# Reworking a nanobody against bacterial thioredoxin

The target is bacterial thioredoxin: MASEKIQNLDNDSFDATVTEASTPVLVDFWAPWCGPCKAIAPILEELAGELDGKVSICKVDVDSNSELAGKFNIRAIPTILIFKGGEVVDQVVGMTSKADLSSKLQAQL

The starting nanobody, numbered sequentially along its chain, is: QVQLVESGGGLVQAGGSLRLSCAASGFTSDDYTMAWFRRAPGKEREFVAAIDWEDGSTYYTDSVKGRFTISRDHAKNTVSLQMNSLRPEDTAVYYCARIDEDVAYIGDDDEGYWGQGTRVTVSA

Computed backbone of the complex, before any changes:
């Protein structure tokens, strides 16, 4: 379960949450069976707390939201997309560090 | 170099059972997940089941829960999928895959991580 600060998105909530946001939005595309996806989850929880009010951190389960994953051509997980102004401004495919993600988010502030 | 060889497919009547096996070699660590995916005629590859090699945690797509059981055998370096109560919609080529610590591929891409597959046909 994601924390209260991390939203789980689906096809219906994606646009309102991501496209219309006034701050950067990080979207983590993941699945429950995915080992590296589970490994990155604690990093996302830390960043959600540290950057509360500055960025939004969201997750999309690709098994339940295949159409949304297809829209962004998600062929591997975890895949992190960072949105600003409704556009993708950065991408990370696969496992990464908290320092890397923090740097990428800070660059969008 | 990782090698994955699937076996155990065949023709079975609805309600029947099959056991698929995946022999793996070339692994240098125990920190991975083994999975089964399937591709039905005219469709994209979809997730079926996974098992964490180290701790044994299992995951199943909803359509197979209660009918399929994934298991691992450390001594033989194999992963198996016991498929019970088979239905015609389970007809597909079944692929074994390894999911490393870094990334899991989920597309229809045939690169690197996929075996040759084993065909399962479930007749009405």
């Amino acid at each position: 379960m994601a924390s209260e600060k991390i939203q789980n998105l689906d096809n219906d909530s994606f646009d309102a949450t991501v496209t219309e946001a006034s701050t950067p939005v990080l979207v983590d595309f993941w699945a429950p069976w995915c080992g590296p996806c589970k490994a990155i989850a604690p990093i996302l929880e830390e960043l959600a707390g540290e950057l509360d009010g500055k960025v939004s951190i969201c997750k999309v389960d690709v098994d339940s939201n295949s159409e949304l994953a297809g829209k962004f051509n998600i062929r591997a997980i975890p895949t992190i997309l960072i949105f600003k102004g409704g556009e993708v401004v950065d991408q990370v495919v696969g496992m990464t560090s908290k320092a890397d993600l923090s740097s990428k988010l800070q660059a969008q502030l | 170099q990782v090698q994955l060889v699937e076996s155990g497919g065949g023709l079975v009547q609805a309600g029947g059972s099959l056991r698929l096996s995946c022999a793996a070699s070339g692994f240098t660590s125990d920190d991975y997940t083994m999975a089964w995916f399937r591709r039905a005629p005219g469709k994209e590859r979809e997730f079926v089941a996974a098992i964490d090699w180290e701790d044994g945690s299992t995951y199943y797509t909803d359509s197979v829960k209660g009918r399929f059981t994934i298991s691992r055998d450390h001594a033989k370096n194999t992963v198996s999928l016991q498929m019970n109560s088979l239905r015609p919609e389970d007809t597909a080529v079944y692929y074994c895959a390894r999911i490393d610590e870094d990334v899991a591929y989920i597309g229809d891409d045939d690169e690197g991580y996929w075996g040759q597959g084993t065909r399962v046909t479930v007749s009405a």

Every structure and binding effect here is a computer prediction, not a measurement.

## CDR3 and the surface around target W33

The first mutant, V103L with I106F, is set against the starting design, and its predicted binding is inferior. In the binder's CDR3, V103 rests against target G94, while I106 nestles among target W33, I74, R75 and I77 and shares a backbone hydrogen bond with R75. The mutant cannot be placed reliably on the target. Phenylalanine may be too bulky at 106, but either substitution could be responsible.

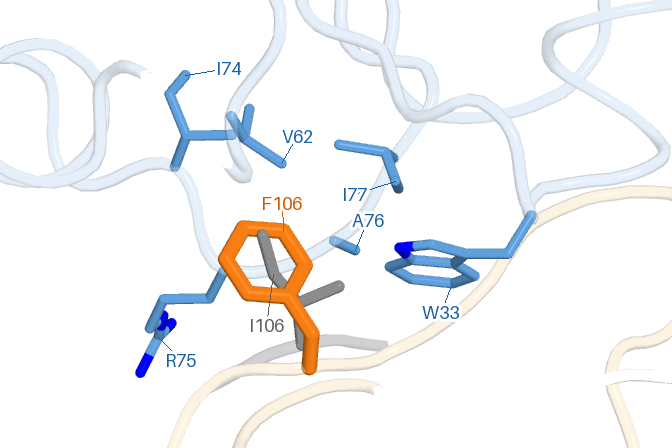
Binder I106F, with the old side chain in gray, the new one in orange, and target residues including W33, I74, R75 and I77 in blue. Each close-up shows one of several predicted models, with close polar atoms joined by dashes; the text goes by what most predictions agree on, which may be fewer bonds.

Checked in silico, A104Y with I106L looks like a large downgrade from the current lead, still the starting design. Binder A104 touches target W33 while its backbone hydrogen-bonds to that of target I77. Such a close approach probably leaves little room for tyrosine, though there is no dependable model of the mutant complex, and leucine's different branching may also matter.

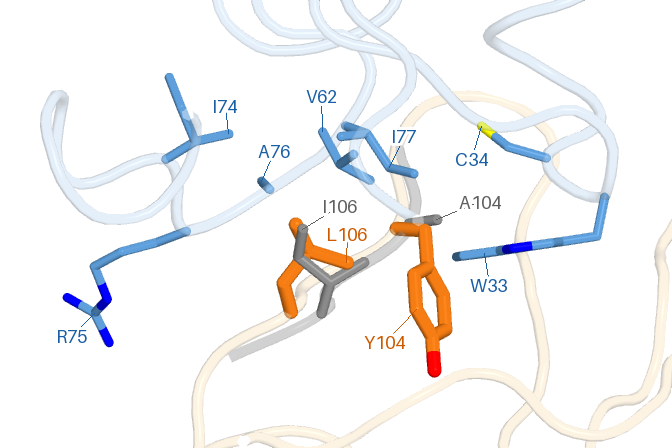
Binder A104Y and I106L beside target W33, C34, R75 and I77.

The computed verdict on T33S with I106D is reduced binding. Binder T33, in CDR1, only grazes target W33, whereas I106 sits in a largely hydrophobic patch. The new contacts are uncertain, but I suspect the aspartate, because taking a carboxylate out of water and placing it among nonpolar side chains is usually costly.

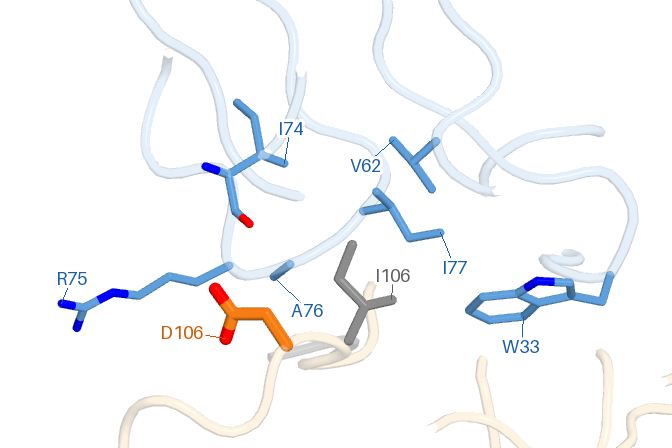
Binder I106D among target W33, V62, I74, R75 and I77.

E101M with I106W, compared with the current lead, produces looser predicted binding. Binder E101, in CDR3, only brushes target P36 and M95, and methionine could in principle suit those nonpolar neighbours. Tryptophan, however, needs far more space than isoleucine. With no trustworthy bound arrangement, crowding at 106 is only an inference.

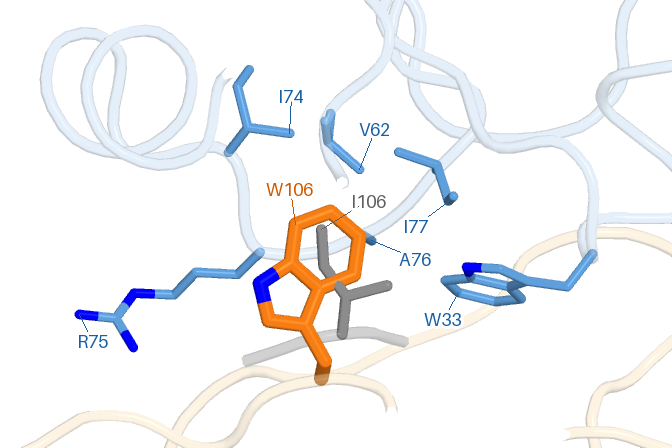
Binder I106W with target W33, V62, I74, R75 and I77.

For Y105W with I106Q, the predicted call is weakened binding. Binder Y105 lies against target A76, next to the patch that holds I106. The mutant enlarges that ring and puts a polar amide where a hydrocarbon was. Its placement is unresolved, although glutamine seems a poor match for such greasy surroundings.

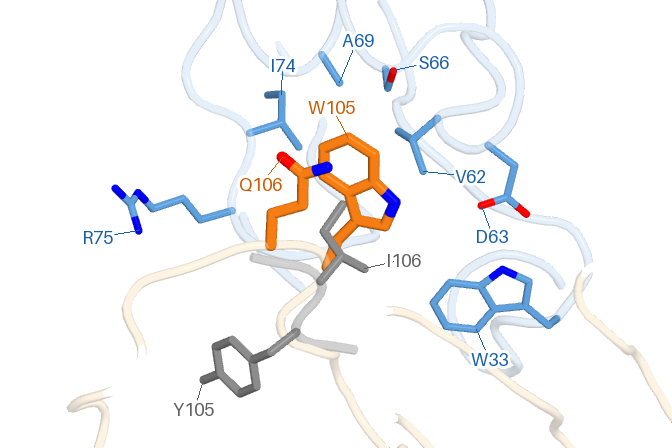
Binder Y105W and I106Q near target W33, V62, D63, I74 and R75.

Set against the current lead, the I99L and E101F mutant is predicted to be the inferior binder. I99 is another CDR3 residue that leans on target W33. Leucine keeps its size but moves the branch point, while phenylalanine replaces a peripheral charge with a ring. No reliable structure shows which substitution does the damage.

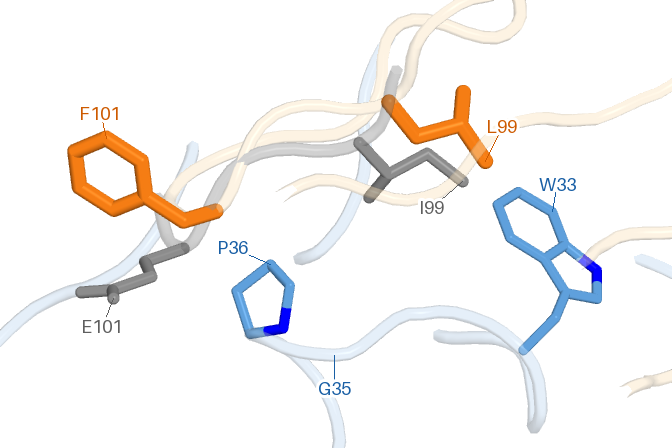
Binder I99L and E101F beside target W33, G35 and P36.

An in silico check of E101F with A104F suggests a downgrade. The new contacts cannot be assigned, but a ring again replaces the small alanine where the binder's backbone meets target I77. That fits the idea of limited room at 104, with the caveat that E101F is also in the previous weaker mutant.

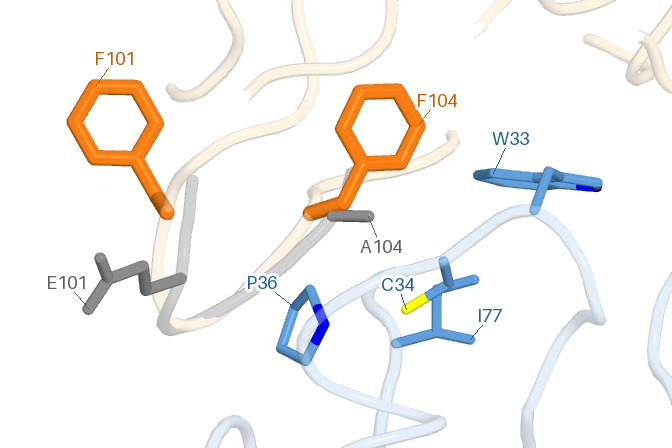
Binder A104F and E101F with target W33, C34, P36 and I77.

## CDR2 position 59 and the CDR3 backbone contacts

The predicted verdict on Y59L with I106W is reduced binding. Binder Y59, in CDR2, lies against target P32 and W33 and hydrogen-bonds to K38; leucine keeps the packing but cannot make that bond. Binder W106 retains target W33, I77 and the backbone bond to R75, but trades packing against I74 and R75 for V62 and A69. Binder G107 also loses its backbone bond to R75, suggesting that the big ring shifts the loop.

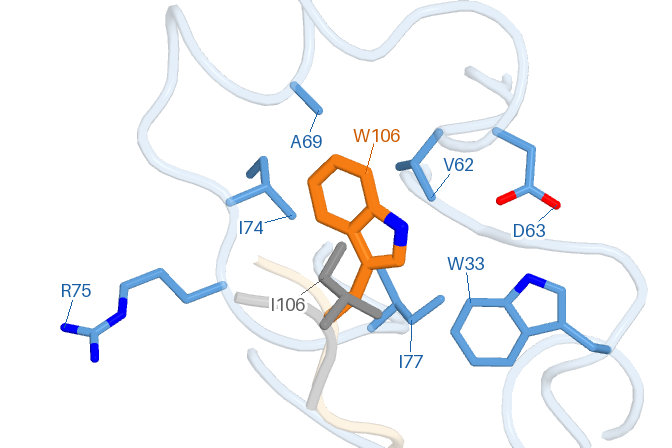
Binder I106W among target W33, V62, A69, R75 and I77.

Y59W with D102E produces modelled binding about equivalent to the current lead's, so neither is kept. Binder W59 still covers target P32 and W33 but loses the hydrogen bond to K38. In CDR3, E102 preserves the backbone bond that D102 makes with target M95, an interaction needing no particular side chain. The K38 bond may be dispensable when a broad ring remains, unless D102E is compensating.

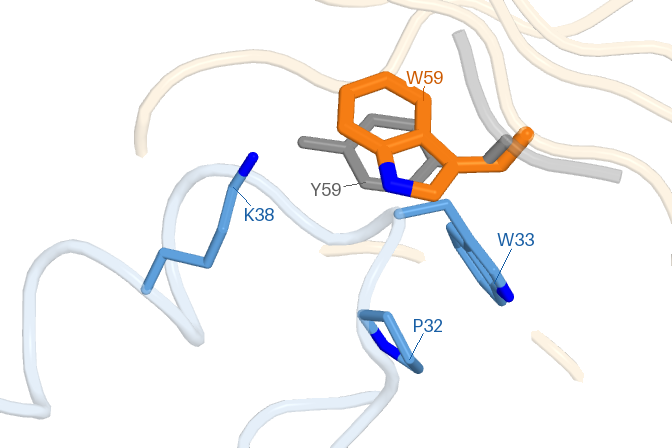
Binder Y59W beside target P32, W33 and K38.

For D100F with I106F, the computed call is weakened binding relative to the current lead. Binder D100, in CDR3, makes only glancing contact with target P36, and the mutant has no dependable placement. Both mutants carrying F106 have now fared worse, as have both carrying W106, which suggests that this patch prefers a compact aliphatic side chain.

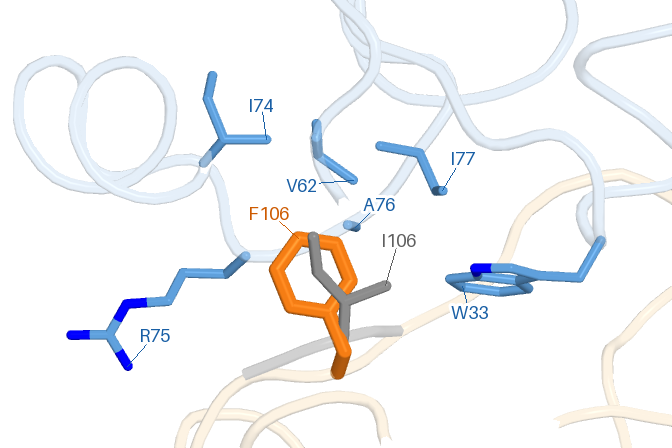
Binder I106F with target W33, V62, I74, R75 and I77.

## The CDR3 flanks and target P36, R75 and G94

The V103L and D109S mutant is set against the current lead, and its predicted binding is superior. Binder L103 rests on target G94 just as valine does. Farther along CDR3, D109 has no steady target contact, whereas S109 lightly touches target R75. Binder G107 loses its backbone bond to R75, so the contacts do not readily explain the gain. Both substitutions go forward in the new lead.

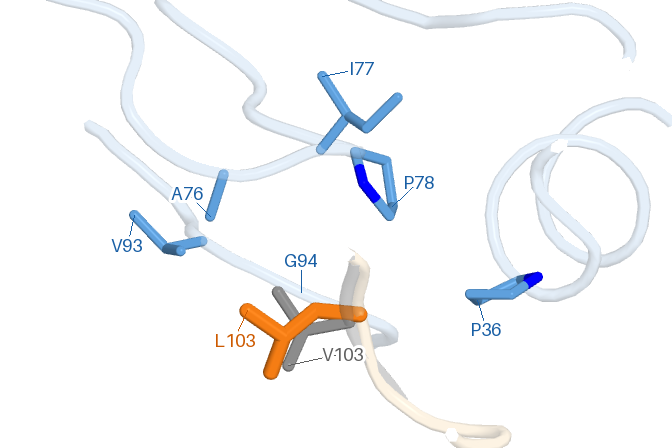
Binder V103L near target P36, A76, P78 and G94.

Checked in silico against this new lead, Y59V with D100E looks like a downgrade. Binder V59 still reaches target W33 but gives up both the P32 contact and the K38 hydrogen bond. Binder E100 skims target P36 much as aspartate does. The likelier cause is that valine is too short to cover the surface that tyrosine spans.

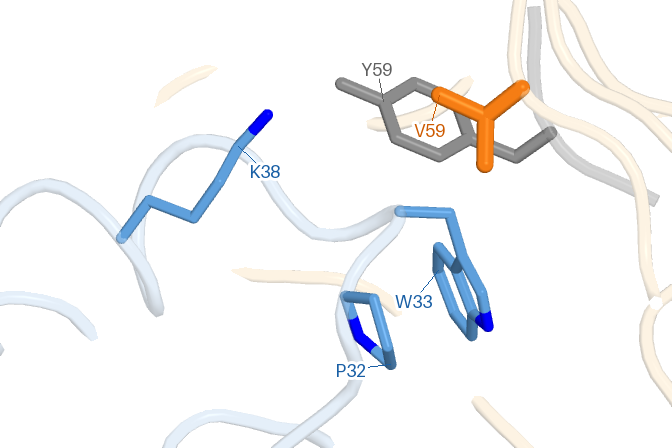
Binder Y59V beside target P32, W33 and K38.

The computed verdict on E101I with L103V is essentially unchanged binding, and the current lead stays. Binder I101 adds a faint touch of target M95 to the marginal P36 contact, and V103 meets target G94 as leucine does. Returning to valine with little effect hints that D109S matters in the earlier gain, although I101 could be masking a loss.

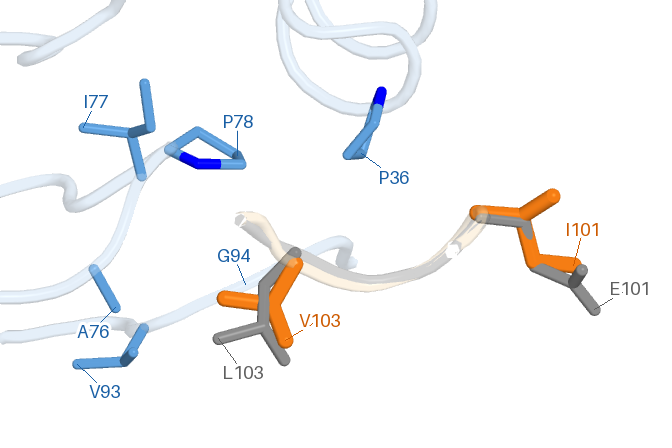
Binder L103V and E101I with target P36, A76, P78 and G94.

D102Y with I106T, compared with the current lead, produces far looser predicted binding. In the lead, binder D102 pairs backbones with target M95, and I106 now contacts target V62 as well as W33, I74, R75 and I77. Threonine keeps isoleucine's branching but is smaller and polar, so it probably fills this patch poorly. The mutant's arrangement is uncertain, and the tyrosine may share the blame.

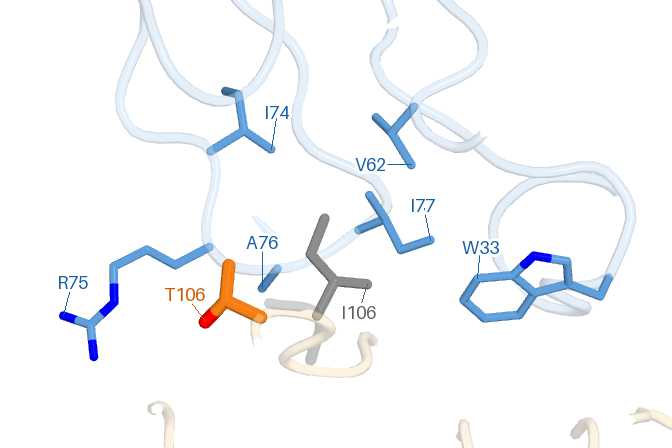
Binder I106T among target W33, V62, I74, R75 and I77.

For D100G with E111G, the predicted call is improved binding, and both substitutions join the current lead. Binder position 100 only brushes target P36 before and after, and 111, also in CDR3, has no steady target contact either way. Elsewhere, binder L103 gains contact with target A76. The glycines may let the loop settle closer, or shedding negative charge from an acidic loop may help; their separate contributions are unknown.

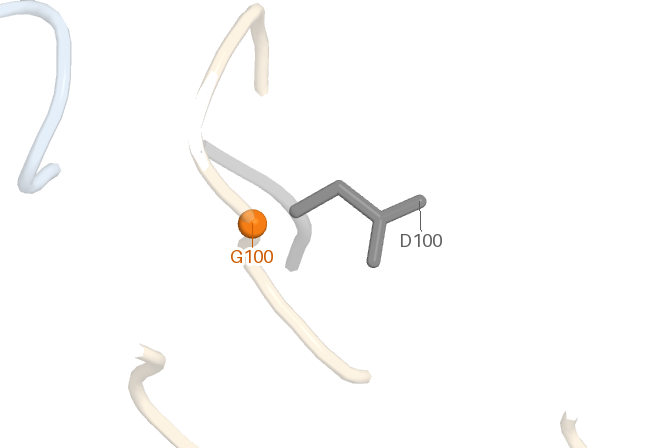
Binder D100G, with no target residue close enough to be drawn.

## The rim around target P32, P36 and G94

Set against the updated lead, the Y59N and G100V mutant has far inferior predicted binding. Asparagine removes the binder ring that covers target P32 and W33, and valine restricts the backbone at 100 much more than glycine does. Both are plausible costs, but the complex is too uncertain to show either directly.

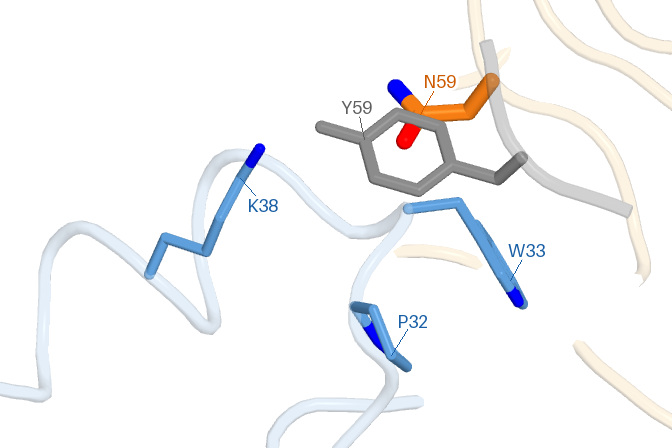
Binder Y59N beside target P32, W33 and K38.

In silico, G100F with L103S looks like a large downgrade. Despite its size, binder F100 still only grazes target P36. Binder S103 exchanges leucine's packing against target A76 and G94 for faint contacts with P36, I77, P78 and G94. The mutant seems to give up useful nonpolar contact at 103 while adding bulk that finds no real partner.

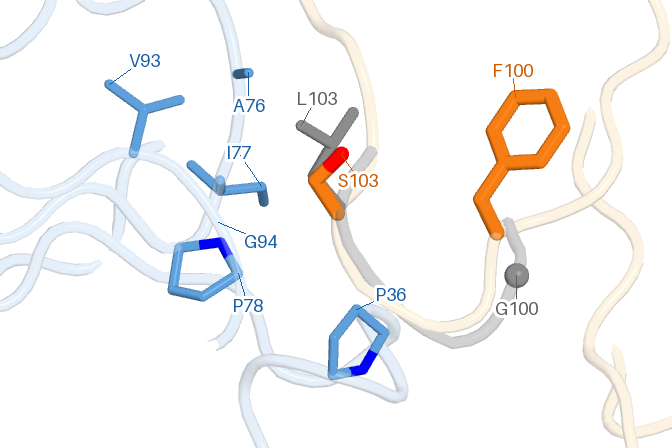
Binder L103S and G100F near target P36, A76, I77, P78 and G94.

The predicted verdict on E101Y with L103K is reduced binding. Binder Y101 remains as marginal against target P36 and M95 as glutamate is. Binder K103 keeps target G94 but loses A76, and the binder's framework F47 loses contact with target D63. A flexible, charged lysine is probably a poorer fit than leucine for this nonpolar surface.

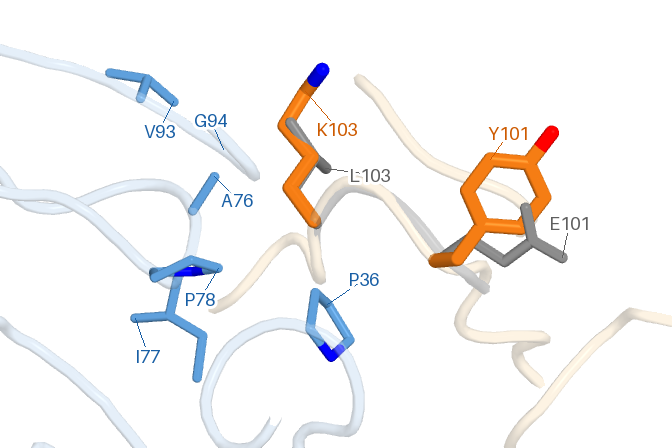
Binder L103K and E101Y with target P36, A76, P78 and G94.

## The whole interface

The best design carries D100G, V103L, D109S and E111G. It is predicted to bind far better than the starting nanobody, with moderate confidence in the modelled interface.

Its sequence is: QVQLVESGGGLVQAGGSLRLSCAASGFTSDDYTMAWFRRAPGKEREFVAAIDWEDGSTYYTDSVKGRFTISRDHAKNTVSLQMNSLRPEDTAVYYCARIGEDLAYIGDSDGGYWGQGTRVTVSA

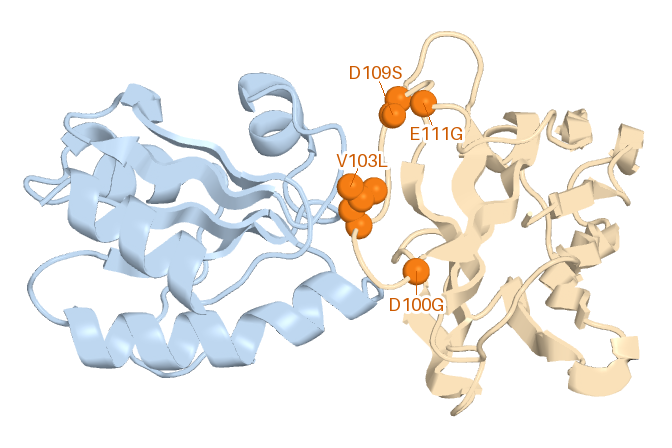
The final complex, with the target in pale blue, the binder in pale orange, and the side chains that differ from the start as orange spheres.

The predictions favor a binder that surrounds target W33 with hydrophobic side chains: framework F37 and F47, CDR2 Y59, and CDR3 I99, A104 and I106. Backbone hydrogen bonds from binder 102, 104 and 106 to target M95, I77 and R75, respectively, hold the loop alongside it.

Because the substitutions come in pairs, preferences at single positions remain inferences. The results point to isoleucine at binder 106, since every mutant replacing it fares worse, and to a small residue at 104, an aromatic ring at 59, and leucine or valine at 103 against target G94. They also favor small, uncharged residues in place of the acids at binder 100, 109 and 111, and show no benefit from larger hydrophobic groups at 101. The changes to avoid in the binder, on these predictions, are rings at 100, 104 or 106, polar or charged side chains at 103 or 106, and shorter side chains at 59.